The target was a D-alanyl carrier protein from Verrucomicrobiota, possibly a single domain of it.

Target sequence: MSTSFSEKVLQLVASVAETDEVRTNLDLPLYDNQLFDSIRTVELMIRIEEEFGLKISPAEFERENWLTPRKIIADLERRLQVKV

Starting antibody Fv, numbered sequentially along each chain: VH: DVQLQESGPSLVKPSQTLSLTCSVTGDSNTLDAWSWIRKFPGNRLEYMGYVDWYGDTRYNPSLKSRISITRDTSKNQYYLDLNSVTTEDTATYYCANPLDDYWGQGTLVTVSA VL: DIVLTQSPATLSVTPGNSVSLSCRASQSIGKRLHWYQQKSHESPRLLIKFASIRESGIPSRFSGSGSGTDFTLSINSVETEDFGMYFCQQLRGYSFTFGGGTKLEIK

Backbone model:
């Protein structure tokens, strides 16, 4: 099955947040709803490196870019703008 | 190149507040969850809680309202206050960011009359 | 509250032999389980994160496996420096509990 980049990212986010609501509400506030915190952020970074080979430096991280599933997808699209 | 160092009293009387400081030197990042972890006699570990860069806290429910973890970013320090201690709170207290494998040396705190 | 049960409580082994340490969770935690080593008079040391991901600098003789409720730390060809306490920790739920530990000692 071919799975879009955004669907792969949402799979990871849903797994970390422990809810499928992220798949239907791309504007779900992840930190305000306590679905994410510093530890879950690190977990997602690890899962992203495993899935996409993208290492996100903690120094490059801004929580503002990860507040919702939509923002996470956009941030990862920017970081992975390599044509592959 | 990150170092953590606990400081505070080694002896506290029952019913008092145990107050500890963790001083951080070297580089740290915005993802650090600055934690307190304690080791009881008999080698049992308990995660107490953390404070993060954004000031968000998470506490072990078993400590309920007795625990407070705070930070002062201008001094690169964070703090543990544990209220109403009993002899059951005697332990070695570590400040740590365990997922980045940063640990202080630990400080033994004895609660005794 | 999620309880982690580690077994055995003590494991005696001759250096060069391989061992497996068990951690069982009272409910599913996915892969949110971490393994630590603590030697006498030292701070804990992270070995394995998220069930199977070896921390940087940890020898390849250490490996972790499992998901859900049953987790294993394996040490191939135990060395004398490996003796000490081993703890699992879960990062799901409210308390981020540790297991009671397994003491690895020389036989």
């Amino acid at each position: 099955m071919s799975t879009s980049f955004s669907e792969k990212v949402l799979q990871l986010v849903a797994s970390v947040a422990e809810t499928d609501e992220v798949r239907t509400n791309l504007d779900l506030p992840l930190y305000d709803n306590q679905l994410f915190d510093s530890i879950r952020t690190v977990e997602l970074m690890i899962r992203i490196e495993e899935e996409f080979g993208l290492k996100i430096s903690p120094a490059e991280f801004e929580r503002e870019n990860w507040l919702t599933p939509r923002k996470i997808i956009a941030d990862l699209e920017r970081r992975l703008q390599v044509k592959v | 190149d990150v170092q953590l160092q606990e400081s505070g009293p080694s002896l506290v009387k029952p019913s008092q507040t145990l107050s500890l400081t963790c001083s951080v030197t070297g580089d740290s990042n915005t993802l650090d969850a600055w934690s307190w972890i304690r080791k009881f006699p008999g080698n049992r570990l308990e995660y107490m809680g953390y404070v993060d860069w954004y000031g968000d806290t998470r506490y072990n429910p078993s400590l309920k309202s007795r625990i407070s973890i705070t930070r002062d970013t201008s001094k690169n320090q964070y703090y543990l206050d544990l209220n109403s201690v009993t002899t059951e709170d005697t332990a070695t207290y570590y400040c740590a960011n365990p997922l980045d494998d940063y640990w202080g040396q630990g400080t033994l705190v004895t609660v005794s009359a | 509250d999620i309880v982690l049960t580690q077994s055995p409580a003590t494991l005696s082994v001759t250096p060069g032999n391989s061992v497996s340490l068990s951690c069982r969770a009272s409910q599913s935690i996915g892969k949110r389980l971490h393994w630590y080593q603590q030697k006498s008079h030292e701070s804990p040391r992270l070995l394995i994160k998220f069930a199977s991901i070896r921390e940087s600098g940890i020898p390849s003789r250490f490996s972790g496996s499992g998901s859900g409720t049953d987790f294993t730390l394996s040490i191939n060809s135990v060395e004398t420096e490996d003796f000490g306490m081993y703890f699992c920790q879960q990062l799901r739920g409210y308390s981020f509990t540790f297991g009671g530990g397994t003491k690895l000692e020389i036989k």

All structures and binding outcomes here were computed predictions, not measurements.

The first candidate carried VL p.Tyr94Phe in CDR-L3, where the tyrosine had no stable target contact. The change did not appreciably alter predicted affinity, and the starting design remained the parent. The phenylalanine only grazed target Gln34, suggesting that the lost hydroxyl had contributed little.

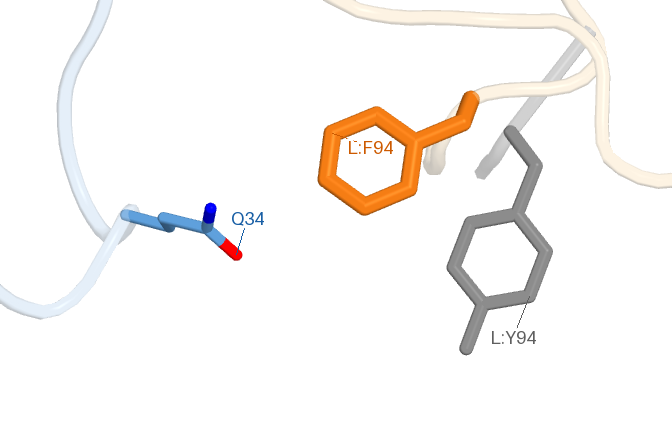
VL p.Tyr94Phe beside target Gln34, with the old side chain gray, the new one orange and target residues blue. These views use one predicted model apiece and draw its polar contacts as dashes; the discussion ignores those that don't recur across predictions.

VH p.Pro98Leu replaced a CDR-H3 proline that made no lasting contact. The substitution enhanced predicted affinity, and this candidate became the parent. The leucine packed against target Ser38 and Ile39 in a helix. Its longer nonpolar side chain probably buried surface that proline could not reach, outweighing contacts lost elsewhere.

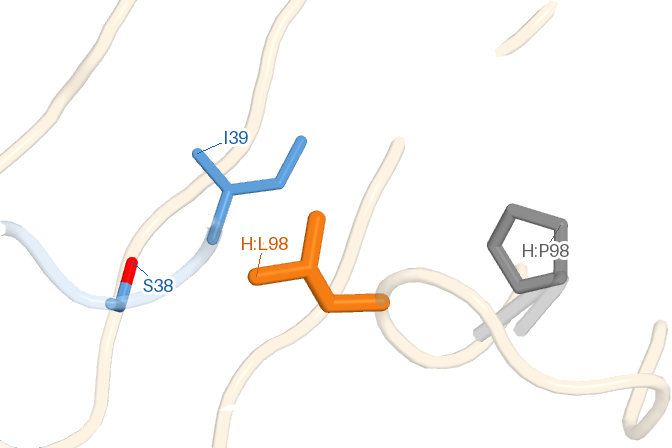
VH p.Pro98Leu with target Ser38 and Ile39, the old binder overlaid on the new pose.

The next candidate combined VH p.Arg58Tyr/VL p.Ile53Tyr. The CDR-H2 arginine had formed a salt bridge with target Asp37, and the CDR-L2 isoleucine had rested against target Glu50. The resulting binder was predicted to grip more firmly and became the parent. VH Tyr58 made no stable contact, whereas VL Tyr53 packed on target Ile46 and Glu49 and hydrogen-bonded to the latter. A ring bearing a hydroxyl plausibly suited this partly nonpolar, partly acidic helix, although neither change was tested alone.

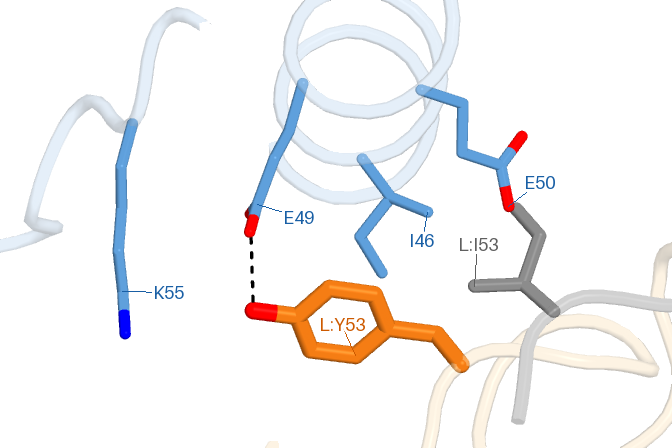
VL p.Ile53Tyr with target Ile46, Glu49, Glu50 and Lys55.

VH p.Tyr50Met altered a CDR-H2 residue that packed on target Ile39. The change sharply decreased predicted affinity and was dropped. Methionine still touched Ile39, but VH Leu98 lost that contact and VH Leu99 left target Ser38. The rigid ring may have supported neighbouring residues in a way a flexible chain could not.

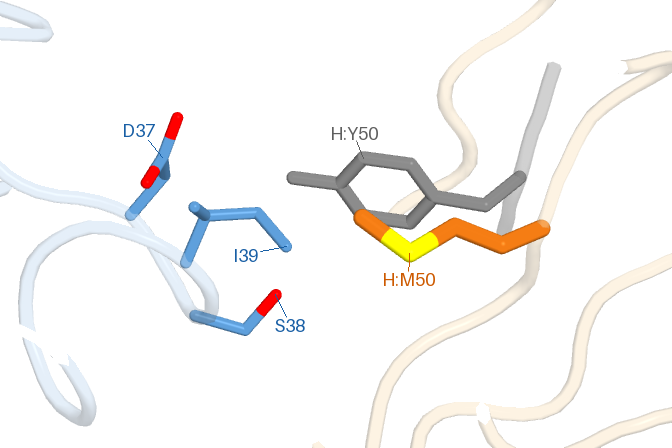
VH p.Tyr50Met with target Asp37, Ser38 and Ile39.

In VL p.Ser52Glu/p.Arg92Trp/p.Phe96Trp, the CDR-L2 serine had brushed target Glu50, while in CDR-L3 the arginine had formed a salt bridge with target Glu18 and the phenylalanine had packed on target Ile39. The substitutions greatly reduced predicted affinity and were discarded. The pose shifted, and of the new residues only VL Trp92 held a contact, packing on Glu18. Added bulk, the lost salt bridge or a carboxylate near Glu50 could each have contributed.

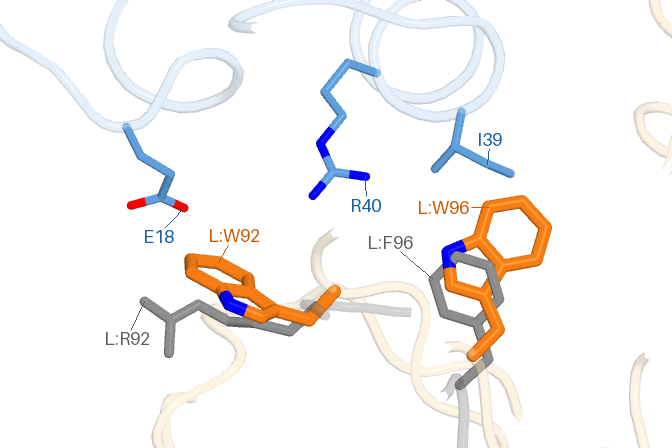
VL p.Arg92Trp/p.Phe96Trp with target Glu18, Ile39 and Arg40.

Another candidate carried VH p.Tyr50Met/p.Leu99Asn/VL p.Lys31Thr. The tyrosine had touched target Ile39, the CDR-H3 leucine target Ser38, Ile39 and Val42, and the CDR-L1 lysine target Arg47. This binder was predicted to grip far less firmly, so the parent stayed. In a shifted pose, VH Met50 kept Ile39, while VH Asn99 and VL Thr31 only skimmed target Ile46 and Arg47, respectively. The methionine had already been costly alone, so the loss said little about its companions.

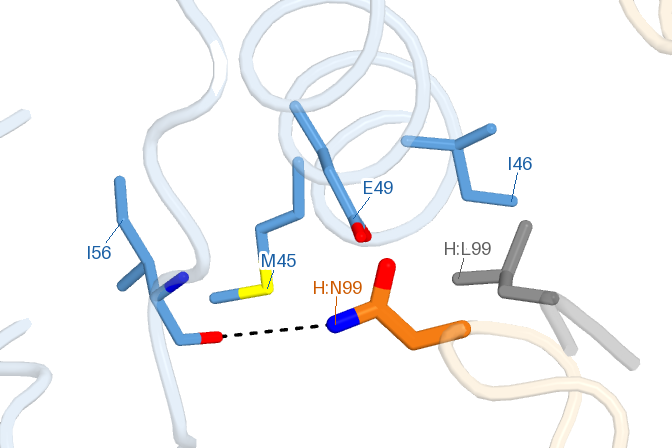
VH p.Leu99Asn with target Met45, Ile46, Glu49 and Ile56, the old binder overlaid on the new pose.

VL p.Phe50Gly removed a CDR-L2 ring that lay across target Ile39, Val42, Glu43 and Ile46, at a position whose backbone hydrogen-bonded to target Arg47. The change severely decreased predicted affinity and was not kept. The complex could no longer be modelled reliably, presumably because glycine left this largely hydrophobic helix face uncovered.

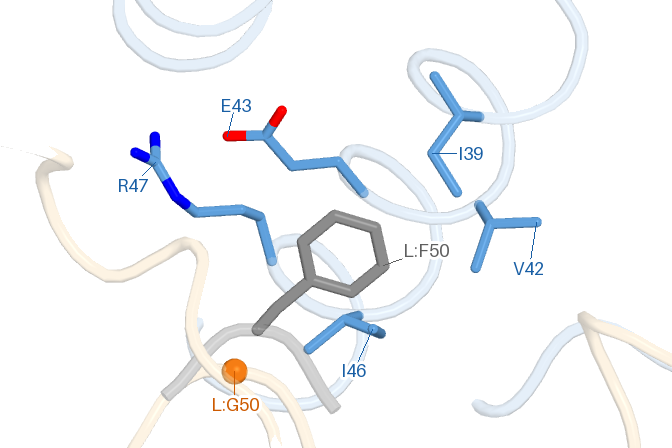
VL p.Phe50Gly with target Ile39, Val42, Glu43, Ile46 and Arg47.

VH p.Leu31Val/VL p.Lys49Tyr/p.Leu91Val came next. The CDR-H1 leucine had packed on target Thr41, Val42, Met45, Pro58 and Phe61, the framework lysine on target Ile46, and the CDR-L3 leucine on target Ile39. The substitutions strongly reduced predicted affinity and were set aside. VH Val31 reached only target Pro58 and Ala59, VL Tyr49 retained Ile46, and VL Val91 lost contact. Shortening the leucines may have loosened the packing, but the effects could not be separated.

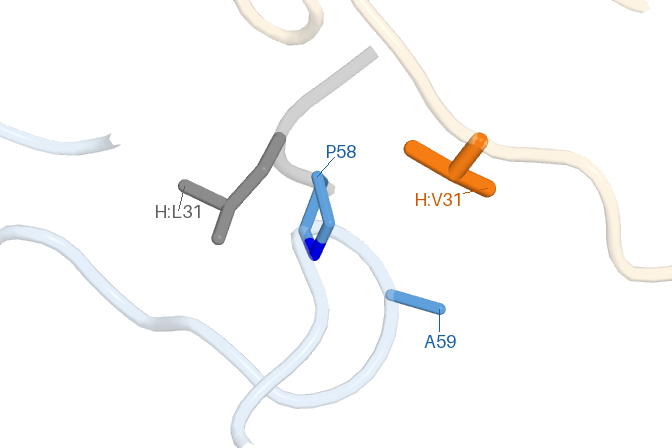
VH p.Leu31Val with target Pro58 and Ala59, the old binder overlaid on the new pose.

In VL p.Arg32Tyr/p.Leu91Ser/p.Phe96Ile, the CDR-L1 arginine had made salt bridges with target Glu18 and Glu43 and a hydrogen bond to the backbone of target Val16, despite lying near the like-charged target Arg40. The other two residues had packed on target Ile39. The modelled binder gripped much less firmly and was not pursued. No dependable pose emerged, perhaps because charge pairing and nonpolar packing had been disturbed together.

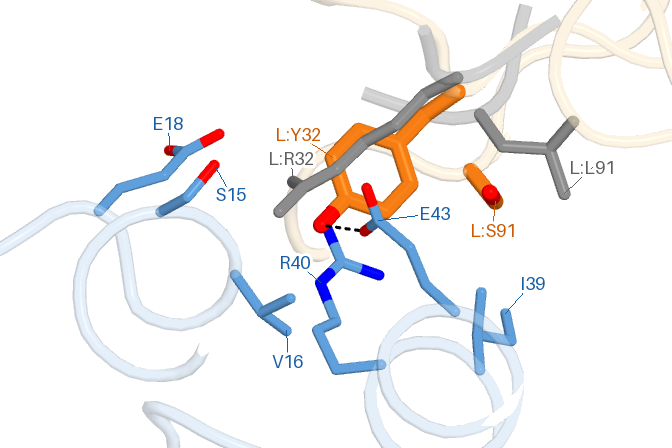
VL p.Arg32Tyr/p.Leu91Ser with target Ser15, Val16, Glu18, Ile39, Arg40 and Glu43.

VH p.Leu31Ser/p.Leu99Asn put polar residues in place of two leucines, the first covering target Thr41, Val42, Met45, Pro58 and Phe61, the second target Ser38, Ile39 and Val42. The changes decreased predicted affinity, and the parent was retained. VH Ser31 hydrogen-bonded to the Pro58 backbone, while VH Asn99 scarcely reached Val42. In this setting, the new bond apparently did not repay the lost packing.

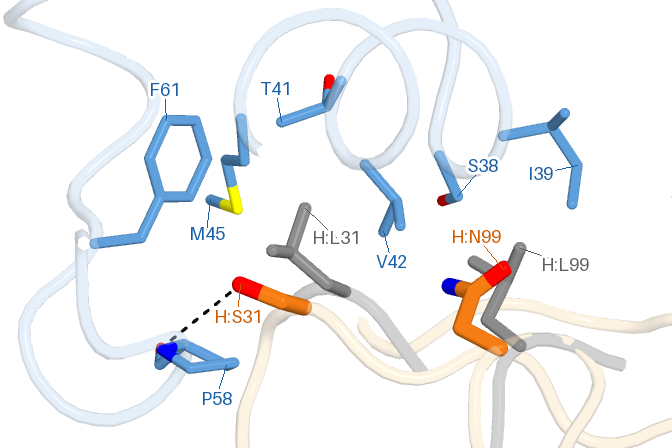
VH p.Leu31Ser/p.Leu99Asn with target Ser38, Ile39, Thr41, Val42, Met45, Pro58 and Phe61.

The following candidate carried VH p.Tyr54Gly/VL p.Tyr53Arg/p.Phe96Tyr. The CDR-H2 tyrosine had leaned on target Arg63, the VL tyrosine had engaged target Ile46 and Glu49, and the phenylalanine target Ile39. The substitutions greatly reduced predicted affinity and were abandoned. VH Gly54 lost contact, VL Arg53 kept Ile46 and formed a salt bridge with target Glu50, and VL Tyr96 stayed on Ile39. The new charge pair seemingly could not make up for the lost rings, though no single change could be blamed.

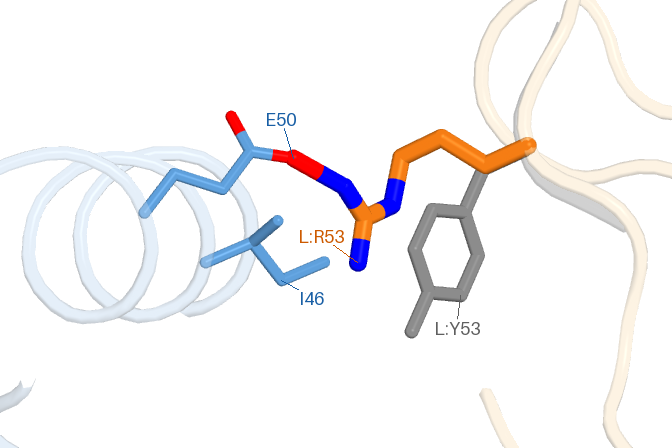
VL p.Tyr53Arg with target Ile46 and Glu50, the old binder overlaid on the new pose.

VH p.Asn29Leu changed a CDR-H1 residue that touched target Pro58. It yielded a binder predicted to grip less firmly, and the parent stood. The leucine found no stable partner, and nearby VH Leu31 lost target Thr41, Met45 and Phe61. The asparagine may have helped position the loop.

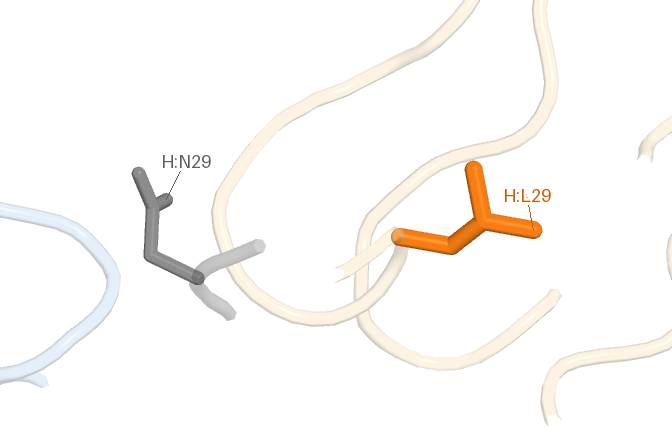
VH p.Asn29Leu, the old binder overlaid on the new pose, with no target residue close enough to draw.

VH p.Leu31Ser/p.Leu99Asn/VL p.Arg32Lys again replaced the leucines covering the target's Pro58 and Ile39 patches, along with the arginine bridging target Glu18 and Glu43. The changes increased predicted affinity, and this candidate became the parent. VL Lys32 preserved the salt bridges and the backbone hydrogen bond to target Val16, and added packing on Val16 and Glu18. VH Ser31 rested on Pro58, while VH Asn99 hydrogen-bonded to the backbone of target Ser38 and packed on target Ile39 and Val42. Because the VH pair had been unfavorable without it, the lysine made the difference in this background. Its smaller charged group perhaps let the VH loops settle more closely.

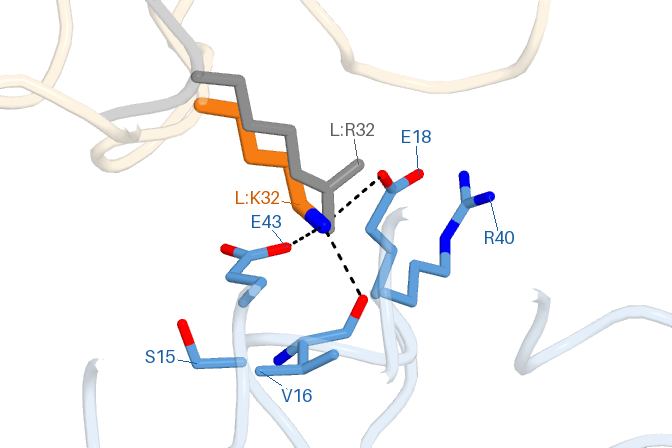
VL p.Arg32Lys with target Ser15, Val16, Glu18, Arg40 and Glu43.

VL p.Leu91Asn exchanged the CDR-L3 leucine on target Ile39 for an amide of similar size. The substitution sharply reduced predicted affinity and was dropped. Asparagine made only glancing contact with target Glu18 and Ile39, and VH Leu98 also lost Ile39. This position probably needed leucine's nonpolar reach, consistent with the earlier valine and serine candidates.

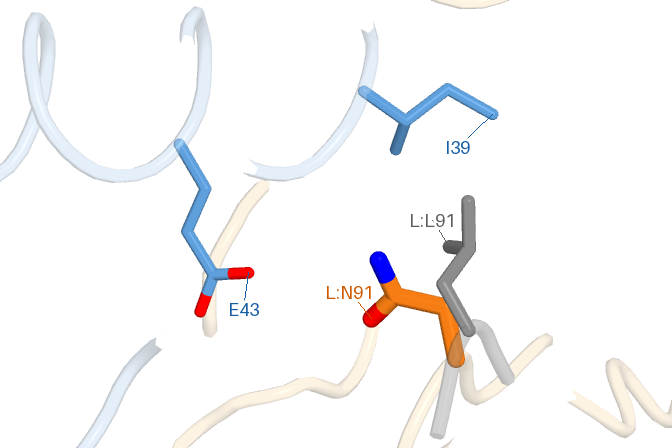
VL p.Leu91Asn with target Ile39 and Glu43.

VH p.Asp56Leu replaced a CDR-H2 aspartate that formed a salt bridge with target Arg63. The binder was predicted to grip about as firmly, so the parent was kept. Leucine hardly reached Arg63, suggesting that the charge pair had added little, as is common for solvent-exposed salt bridges.

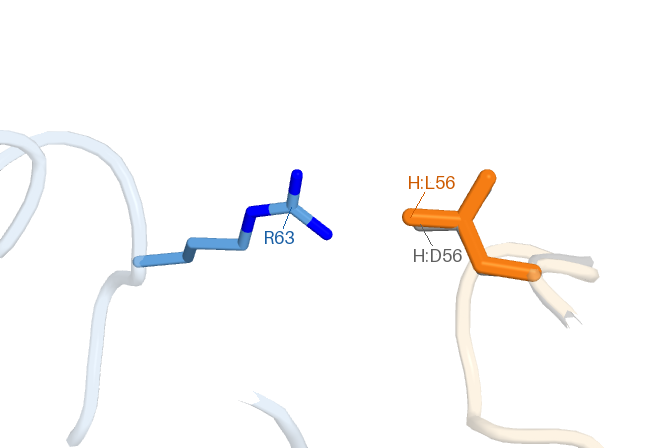
VH p.Asp56Leu with target Arg63.

The best design therefore carried VH p.Leu31Ser/p.Arg58Tyr/p.Pro98Leu/p.Leu99Asn and VL p.Arg32Lys/p.Ile53Tyr. Its interface was modelled with confidence, and its predicted affinity far exceeded that of the starting design.

Final sequence: VH: DVQLQESGPSLVKPSQTLSLTCSVTGDSNTSDAWSWIRKFPGNRLEYMGYVDWYGDTYYNPSLKSRISITRDTSKNQYYLDLNSVTTEDTATYYCANLNDDYWGQGTLVTVSA VL: DIVLTQSPATLSVTPGNSVSLSCRASQSIGKKLHWYQQKSHESPRLLIKFASYRESGIPSRFSGSGSGTDFTLSINSVETEDFGMYFCQQLRGYSFTFGGGTKLEIK

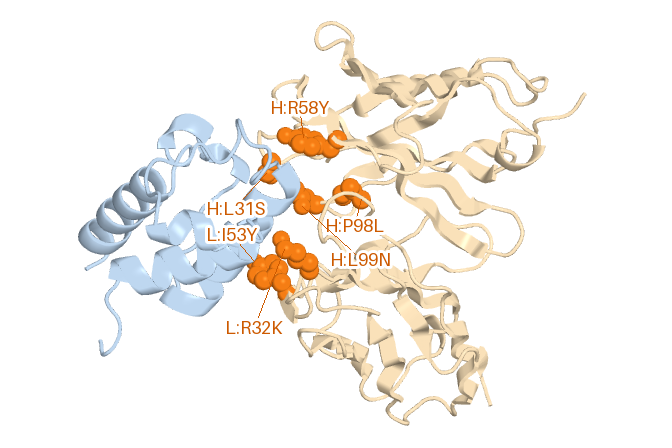
The final complex, with the target pale blue, the binder pale orange and side chains that differ from the start as orange spheres.

The predictions favored a binder that enclosed target Ile39 and covered the adjoining helix through Val42 and Ile46. This called for aromatic rings at VH Tyr50 and VL Phe50 and leucines at VH Leu98 and VL Leu91, with VL Phe96 joining the cluster. At the acidic end of that helix, VL Tyr53 offered both packing and a hydrogen bond to target Glu49. Target Glu18 and Glu43 were best met by the positive charge of VL Lys32, and alongside that lysine the small polar residues VH Ser31 and VH Asn99 were accommodated.

The predictions disfavored removing the central rings, making VL position 91 polar or placing leucine at VH position 29. The salt bridges to target Asp37 and Arg63 appeared dispensable, whereas close nonpolar packing around Ile39 appeared to be the feature most worth preserving.